# Mutational Analysis of a Minibinder against the Protein PtsN

The target was the putative PTS IIA-like nitrogen-regulatory protein PtsN from Eubacteriales.

Target sequence: MAVKEILDKRVIDLNMKAGNKDEVIRHLAGLLKNAGYVEDLEGYVKDVYLREEEGITGIGGHVAIPHGKSEFVDKVGIAVGRTQQMVDWESYDEEPVDLFFLFAVPSDSGGVKDHLRLIAELAGKLGNEAIMQKLQAASTYEDLLDAFS

Starting binder sequence: NVLRYVLIILLQDFLKDNPDYSEQFAEAFEILRSKLDKLKNGEIISEEELKEALKFVVEVIDKIEEEEQ

A model of the two together, with the target as the first chain:
């Protein structure tokens, strides 16, 4: 399963007005709900916050990968957002974040393993500086697809 | 050091989601715990070692899924 294959433009917003963690999470989770990945917005958001409390999800390069295994997720998905301004977010490099990959993770064993594989592919891609630069410059859905080619 | 940080997240999630593994995976899980400790302790780990660790964790995930089928 590859990130490019699951990218869905209905859950991508590269010009978000969100200014804090709660607004980012709720905006992207709303996209996931409206596209049919998530059935209970508040239940899913609570599960994302539970994972945020367990550990850091900012990975450097002004990027974060929030996620939450949840009973309210029907299928694996990734919402992608970039905010118009940097947002305070717990990150391993202690820098703010403006690019977000919010993972929707079903709670069954298959969904959890698919999620881990997606994080692993993302690790390989984001660890490549050329790909990271493409993602940071991306302004369209097609730009994101190209970065993950 | 994006690859390092994402790998920490991946290993933490994996080990949390698989706390009660069968004895046949015991050595693999010990290797994964050791790698997580090295990453978190700030040890210098080469890009090649990070890529090898990433490949290894995916292989373990695949093997666990095969055993569950």
């Amino acid at each position: 399963m590859a990130v490019k294959e699951i990218l869905d433009k209905r859950v991508i917003d590269l010009n978000m007005k969100a200014g804090n963690k709660d607004e980012v999470i709720r905006h992207l989770a709303g996209l996931l709900k409206n596209a049919g990945y998530v059935e209970d917005l508040e239940g899913y958001v609570k599960d994302v916050y539970l994972r945020e409390e367990e550990g850091i999800t900012g990975i450097g390069g002004h990027v974060a990968i929030p996620h939450g295994k949840s009973e309210f997720v029907d299928k694996v998905g990734i919402a992608v957002g970039r905010t118009q301004q940097m947002v305070d977010w717990e990150s391993y490099d202690e820098e703010p974040v403006d690019l977000f990959f919010l993972f929707a993770v079903p709670s069954d064993s298959g969904g959890v393993k698919d999620h881990l594989r997606l994080i692993a592919e993302l690790a390989g891609k984001l660890g490549n500086e050329a790909i990271m630069q493409k993602l940071q410059a991306a302004s369209t859905y097609e730009d994101l697809l190209d970065a993950f080619s | 050091n994006v690859l390092r940080y994402v790998l920490i997240i991946l290993l933490q999630d994996f080990l949390k989601d698989n706390p009660d593994y069968s004895e046949q995976f015991a050595e693999a899980f010990e290797i994964l715990r050791s790698k997580l400790d090295k990453l978190k302790n700030g040890e210098i780990i080469s890009e090649e070692e990070l890529k090898e660790a990433l490949k290894f964790v995916v292989e373990v995930i695949d093997k666990i899924e095969e055993e569950e089928q």

All structures were computed, and every outcome given here is a predicted change in binding, not one observed by experiment.

1. The leucine 3 to methionine mutation was predicted to boost affinity for the target, and it was carried forward as the current lead. Residue 3 lies near the start of the binder's first helix. Leu3 had rested against the target's Ala123; Met3 kept that contact and added one with the target's Gly127. Methionine's longer, flexible nonpolar side chain probably suited this shallow surface of small residues, where there was room to reach further.

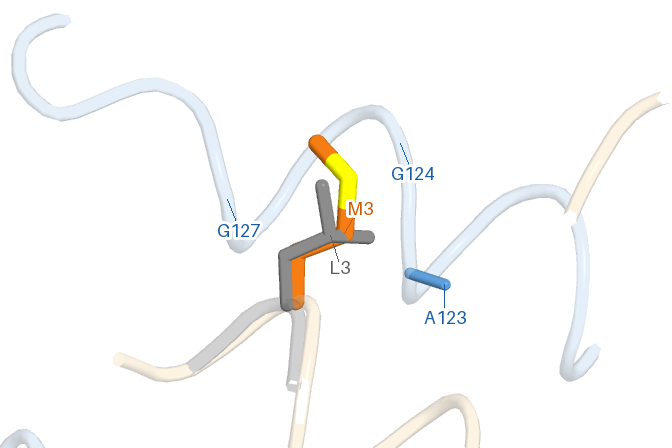
Close-up of leucine 3 to methionine, with the old side chain in gray, the new one in orange and the target's Ala123, Gly124 and Gly127 in blue. Only one of the repeated predictions is pictured each time, with dashes for its possible hydrogen bonds; the discussion ignores those that don't recur across predictions.

2. With lysine 16 to histidine and asparagine 18 to tyrosine introduced together, the predicted verdict for binding was no clear change, and the current lead was kept. Lys16, late in the first helix, had formed a salt bridge with the target's Glu54, which His16 did not replace. Asn18, in the loop that follows, had made only marginal contact with the target's Lys113 and Leu116, whereas Tyr18 formed a hydrogen bond to Lys113. The new bond may have offset the lost charge pair, but the two edits were not separated.

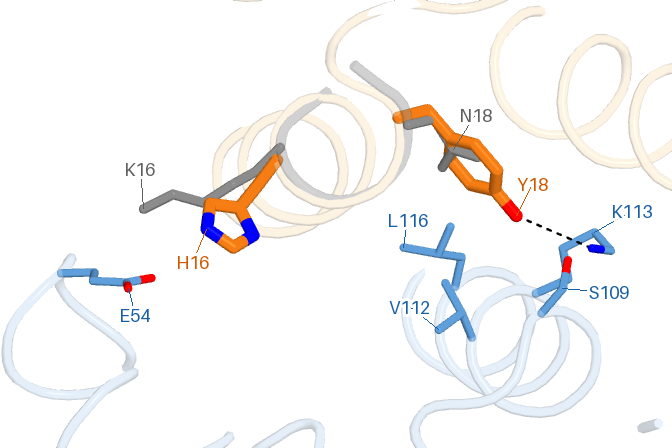
Close-up of lysine 16 to histidine and asparagine 18 to tyrosine, with the target's Glu54, Ser109, Val112, Lys113 and Leu116.

3. The mutant bearing tyrosine 5 to phenylalanine and isoleucine 61 to tryptophan was predicted to engage the target far less tightly than the current lead did, so it was dropped. On the first helix, Phe5 kept Tyr5's contacts with the target's Ile59 and Tyr92. On the last helix, Trp61 kept Ile61's contacts with the target's Lys113 and Leu116 and gained Val112. Elsewhere, however, Asp13 lost its nonpolar contact with His67, Ile64 its contact with Lys113, and Glu68 its hydrogen bond to Ser109. The bulk of tryptophan may have disturbed these neighbors, although the pair of edits leaves the cause open.

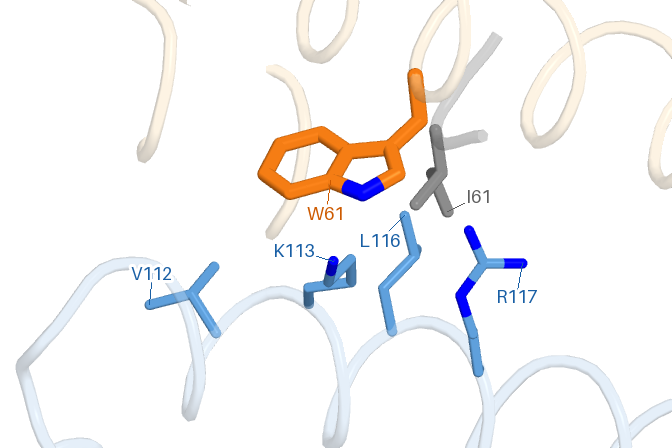
Close-up of isoleucine 61 to tryptophan, with the target's Val112, Lys113, Leu116 and Arg117.

4. Bearing aspartate 13 to phenylalanine and lysine 63 to glutamate, the binder was predicted to bind the target with roughly unchanged strength, and the current lead stood. Asp13, in the first helix, had paired with the target's Arg51 and hydrogen-bonded to His67. Phe13 gave up both and lay instead against the target's Lys69, Val105, Val112, His115 and Leu116. Residue 63, on the last helix, had no steady contact before or after. Contacts made by Met3, Asp17 and Ile64 were also lost. New nonpolar contact at position 13 may have compensated for the missing charge pair.

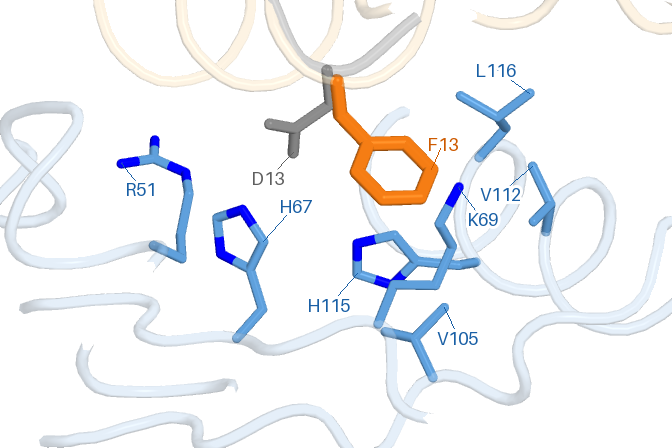
Close-up of aspartate 13 to phenylalanine, with the target's Arg51, His67, Lys69, Val105, Val112, His115 and Leu116.

5. The mutant with aspartate 17 to glutamate and leucine 54 to phenylalanine was predicted to keep roughly the affinity of the current lead, which therefore did not change. Near the end of the first helix, Glu17 preserved Asp17's salt bridge with the target's Lys69 and its contact with Val112. On the last helix, Phe54 touched the same two target residues as Leu54 had, Ala120 and Ala123, though Met3 lost its own contact with Ala123. The result is consistent with both edits conserving character: one acid replaced another, and one nonpolar side chain replaced another.

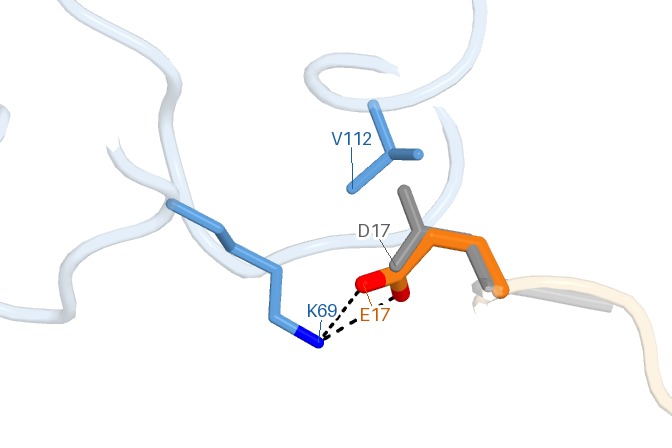
Close-up of aspartate 17 to glutamate, with the target's Lys69 and Val112.

6. The paired aspartate 13 to glutamine and asparagine 18 to phenylalanine mutations were predicted to boost affinity for the target, and both were carried forward in a new current lead. Gln13 gave up Asp13's salt bridge with the target's Arg51 and its hydrogen bond to His67, and lay against Leu116 instead. In the loop, Phe18 turned the marginal contact of Asn18 into firm contact with the target's Val112, Lys113 and Leu116. Val2 also gained Gly127, while Ile64 lost Lys113. The added aromatic surface is a plausible source of the gain, but no mutant tested either edit alone.

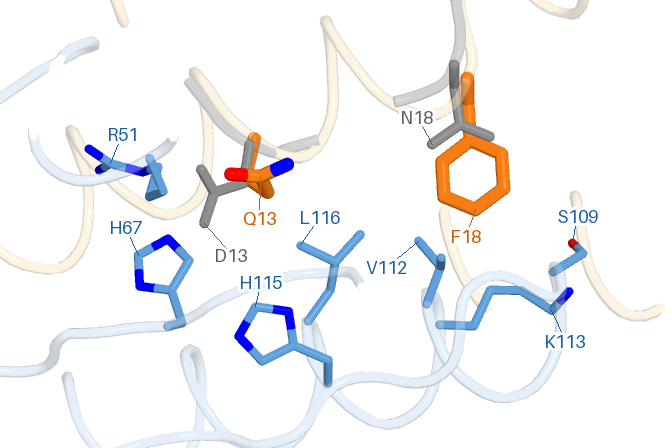
Close-up of aspartate 13 to glutamine and asparagine 18 to phenylalanine, with the target's Arg51, His67, Ser109, Val112, Lys113, His115 and Leu116.

7. With valine 2 to proline introduced, the predicted verdict for binding was no clear change, and the current lead was retained. At the very start of the first helix, Val2 had touched the target's Ile59, Gly60, Leu126, Gly127 and Met132. Pro2 kept only Leu126 and Met132. The substitution stayed nonpolar, which may be why the reduced contact carried no evident cost.

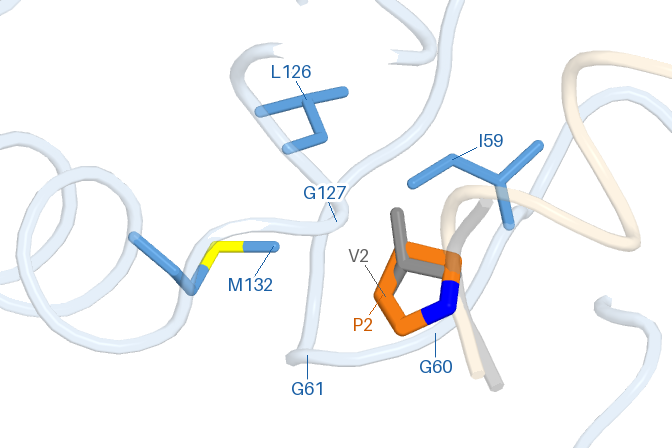
Close-up of valine 2 to proline, with the target's Ile59, Gly60, Gly61, Leu126, Gly127 and Met132.

8. The mutant bearing tyrosine 5 to asparagine was predicted to engage the target about as tightly as the current lead did, and it was not adopted. Tyr5, in the first helix, had lain against the target's Ile59 and Tyr92. Asn5 still touched both, and its side chain formed a hydrogen bond to the backbone of Ile59. That polar contact may have made up for the loss of the aromatic ring.

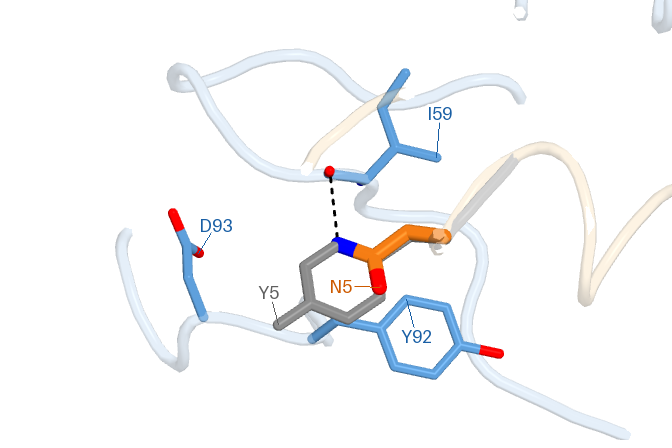
Close-up of tyrosine 5 to asparagine, with the target's Ile59, Tyr92 and Asp93.

9. Bearing leucine 10 to alanine, the binder was predicted to bind the target less strongly, and the edit was rejected. Leu10, midway along the first helix, had rested against the target's Leu116, Ile119 and Ala120. Ala10 made only slight contact with Leu116 and Ile119 and none with Ala120, while Val2 lost its contact with Gly127. The shorter side chain probably left too little nonpolar surface against this part of the target.

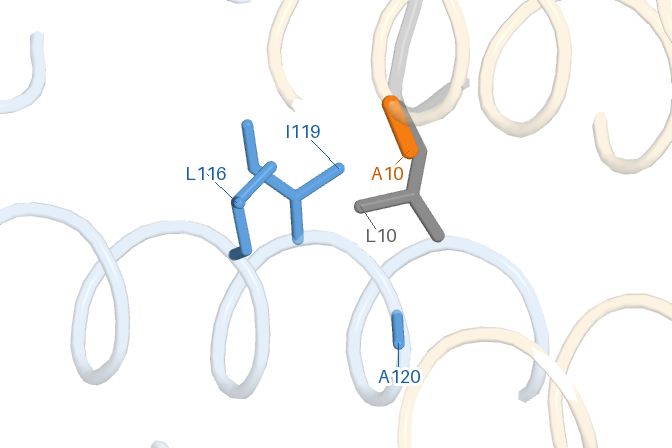
Close-up of leucine 10 to alanine, with the target's Leu116, Ile119 and Ala120.

10. The isoleucine 61 to aspartate mutant was predicted to lose a great deal of affinity for the target, and the current lead remained in place. Ile61, on the last helix, had sat against the target's Lys113, Leu116 and Arg117; Asp61 held on to Lys113 alone. Val2, Met3 and Glu68 each lost a contact as well, with Gly127, Ala123 and Ser109 respectively. A charged side chain is a poor substitute for a nonpolar one beside Leu116, and the two basic residues nearby evidently did not make up for it in the prediction.

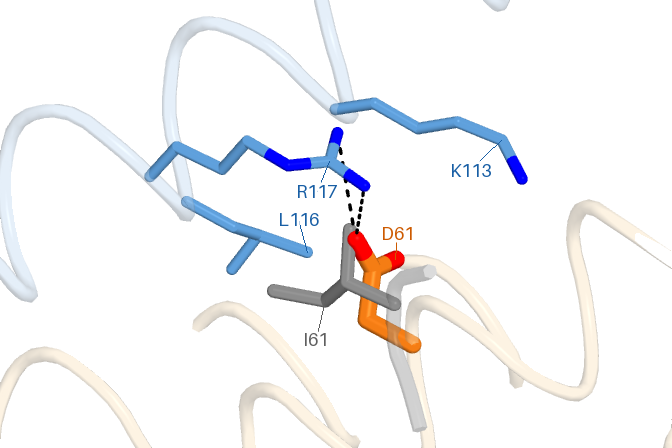
Close-up of isoleucine 61 to aspartate, with the target's Lys113, Leu116 and Arg117.

11. The combined isoleucine 64 to tryptophan and glutamate 68 to serine mutations were predicted to compromise affinity for the target, and neither was kept. Both residues lie on the last helix. Trp64 replaced a marginal contact with the target's Lys113 by fuller contact with Val112, Lys113 and Leu116. Glu68 had paired with Lys113 and hydrogen-bonded to Ser109; Ser68 retained only a hydrogen bond to Lys113. Phe18 lost its contacts with Val112 and Lys113, and Met3 lost Ala123, although Val6 and Gln13 gained some. Loss of the negative charge opposite Lys113 may have contributed, but the edits were not tested apart.

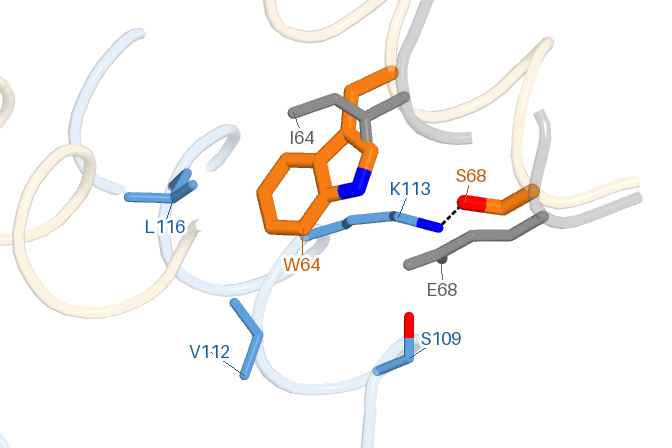
Close-up of isoleucine 64 to tryptophan and glutamate 68 to serine, with the target's Ser109, Val112, Lys113 and Leu116.

12. With glutamine 12 to phenylalanine introduced, the predicted verdict for binding was severe impairment, and the current lead was unchanged. Gln12, in the first helix, had made only marginal contact with the target's Tyr92, and Phe12 made no steady contact at all. Val2 lost Gly60, Gly127 and Met132. These modest changes do not fully account for so large a predicted loss.

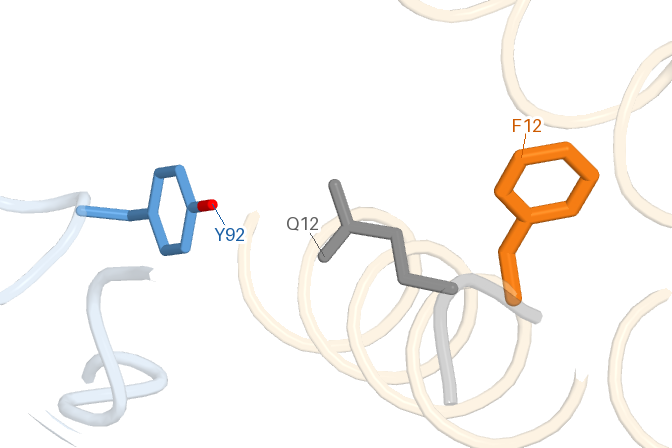
Close-up of glutamine 12 to phenylalanine, with the target's Tyr92.

13. The mutant bearing valine 6 to alanine and aspartate 37 to lysine was predicted to engage the target about as tightly as the current lead did, so the lead stood. In the first helix, Ala6 kept Val6's contacts with the target's Ile59 and Ala123. Residue 37, on the third helix, had no steady contact with either side chain. Val2 lost Gly127 and Met3 lost Ala123. A small nonpolar side chain apparently sufficed at position 6.

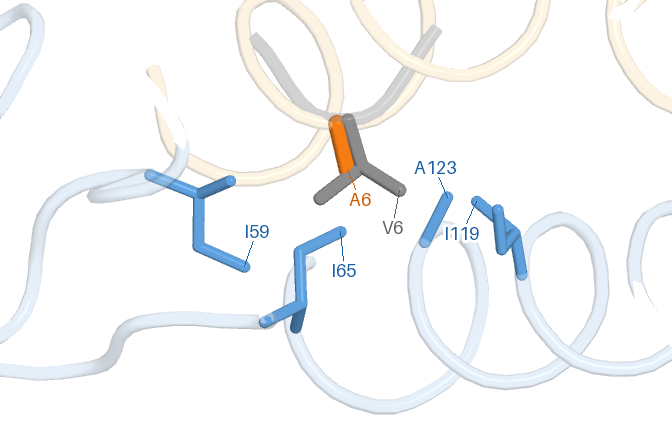
Close-up of valine 6 to alanine, with the target's Ile59, Ile65, Ile119 and Ala123.

14. Bearing glutamine 12 to leucine and aspartate 17 to asparagine, the binder was predicted to bind the target far less strongly, and both edits were discarded. Before the change, Gln12 had touched the target's Tyr92 marginally, while Asp17 had formed a salt bridge with Lys69 and rested against Val112. The model of the mutant was too uncertain to assign new contacts to either residue. Asparagine lacks the charge needed to pair with Lys69, which may have hurt, but the share owed to each edit is unknown.

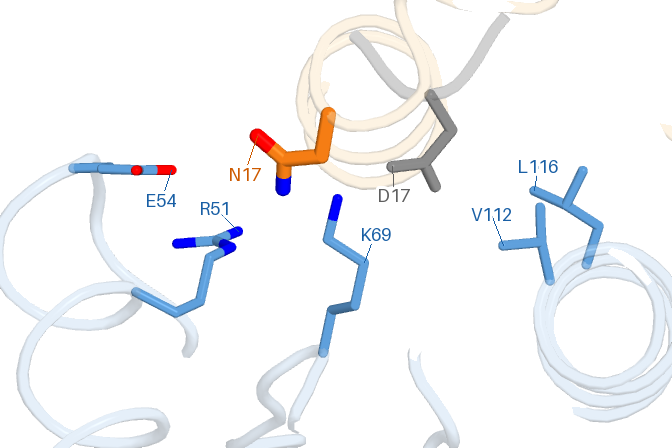
Close-up of aspartate 17 to asparagine, with the target's Arg51, Glu54, Lys69, Val112 and Leu116.

15. The valine 2 to threonine mutant was predicted to lose affinity for the target, and it was not carried forward. Thr2 kept Val2's contacts with the target's Ile59, Leu126 and Met132 but lost those with Gly60 and Gly127. Its side chain gained a hydrogen bond to the backbone of Ile59. Threonine is close to valine in size but more polar, which probably suited this largely nonpolar site less well.

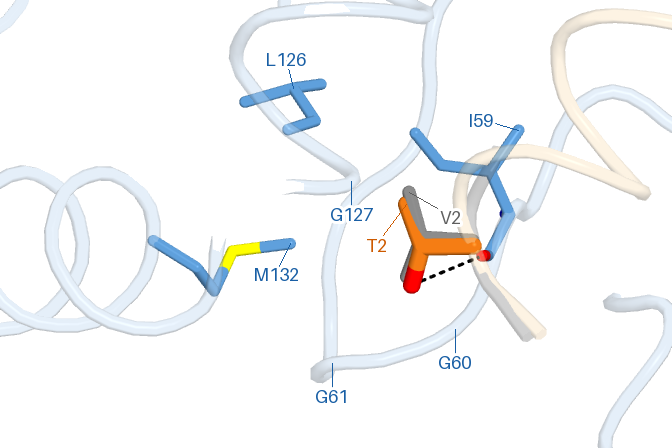
Close-up of valine 2 to threonine, with the target's Ile59, Gly60, Gly61, Leu126, Gly127 and Met132.

16. The phenylalanine 14 to methionine mutation was predicted to compromise affinity for the target, leaving the current lead as it was. Phe14, in the second half of the first helix, had lain against the target's Leu116, and Met14 did the same. Ile61, on the last helix, lost its contact with Lys113. Loss of the aromatic ring may have weakened the fit, though the contacts give only limited support for this.

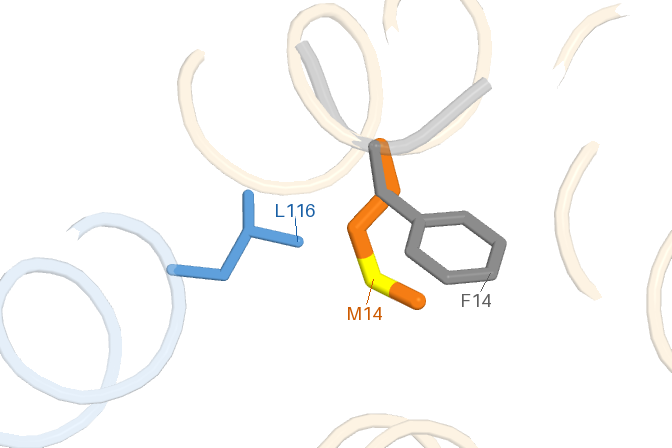
Close-up of phenylalanine 14 to methionine, with the target's Leu116.

17. With valine 6 to isoleucine introduced, the predicted verdict for binding was no clear change, and the edit was not adopted. Ile6 kept Val6's contacts with the target's Ile59 and Ala123 and added Leu122 and Leu126, while Val2 lost Gly127. The extra nonpolar contact brought no evident benefit, perhaps because position 6 was already adequately filled.

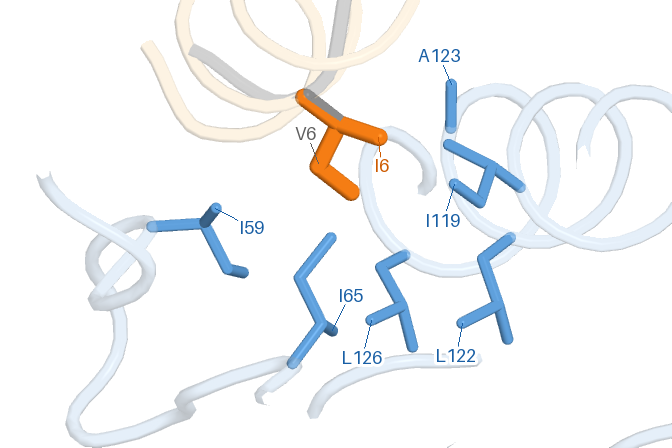
Close-up of valine 6 to isoleucine, with the target's Ile59, Ile65, Ile119, Leu122, Ala123 and Leu126.

The best design overall was therefore the lead established by the sixth mutant, carrying leucine 3 to methionine, aspartate 13 to glutamine and asparagine 18 to phenylalanine. It was predicted to bind far more strongly than the starting binder.

Final binder sequence: NVMRYVLIILLQQFLKDFPDYSEQFAEAFEILRSKLDKLKNGEIISEEELKEALKFVVEVIDKIEEEEQ

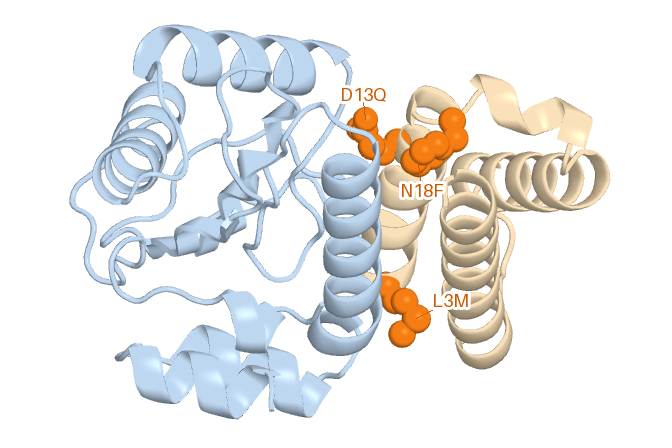
The whole final complex, with the target in pale blue, the binder in pale orange and the side chains that differ from the start shown as orange spheres.

Taken together, the predictions favored a binder that met this target with a largely nonpolar face on its first and last helices, bordered by charges. Position 10 called for a side chain as large as leucine, and position 61 for isoleucine: aspartate there was strongly disfavored, and tryptophan fared as badly, though only alongside another edit. Position 2 favored a nonpolar residue, since proline was tolerated and threonine was not. Methionine was preferred to leucine at position 3, and phenylalanine to methionine at position 14. Positions 5 and 6 were more forgiving.

Phenylalanine 18 and glutamine 13 were favored as a pair, with their separate contributions unresolved. An acid at position 17, facing the target's Lys69, appeared worth keeping, as did glutamate 68 opposite Lys113, but both lessons rest on paired edits. The salt bridge from lysine 16 to Glu54 seemed less critical, with the same reservation. Asp62 and Glu65, which pair with the target's Arg117, were never varied. Finally, the predictions advised against large nonpolar side chains at position 12: phenylalanine alone was strongly disfavored, and leucine did no better in combination, for reasons the contacts did not reveal.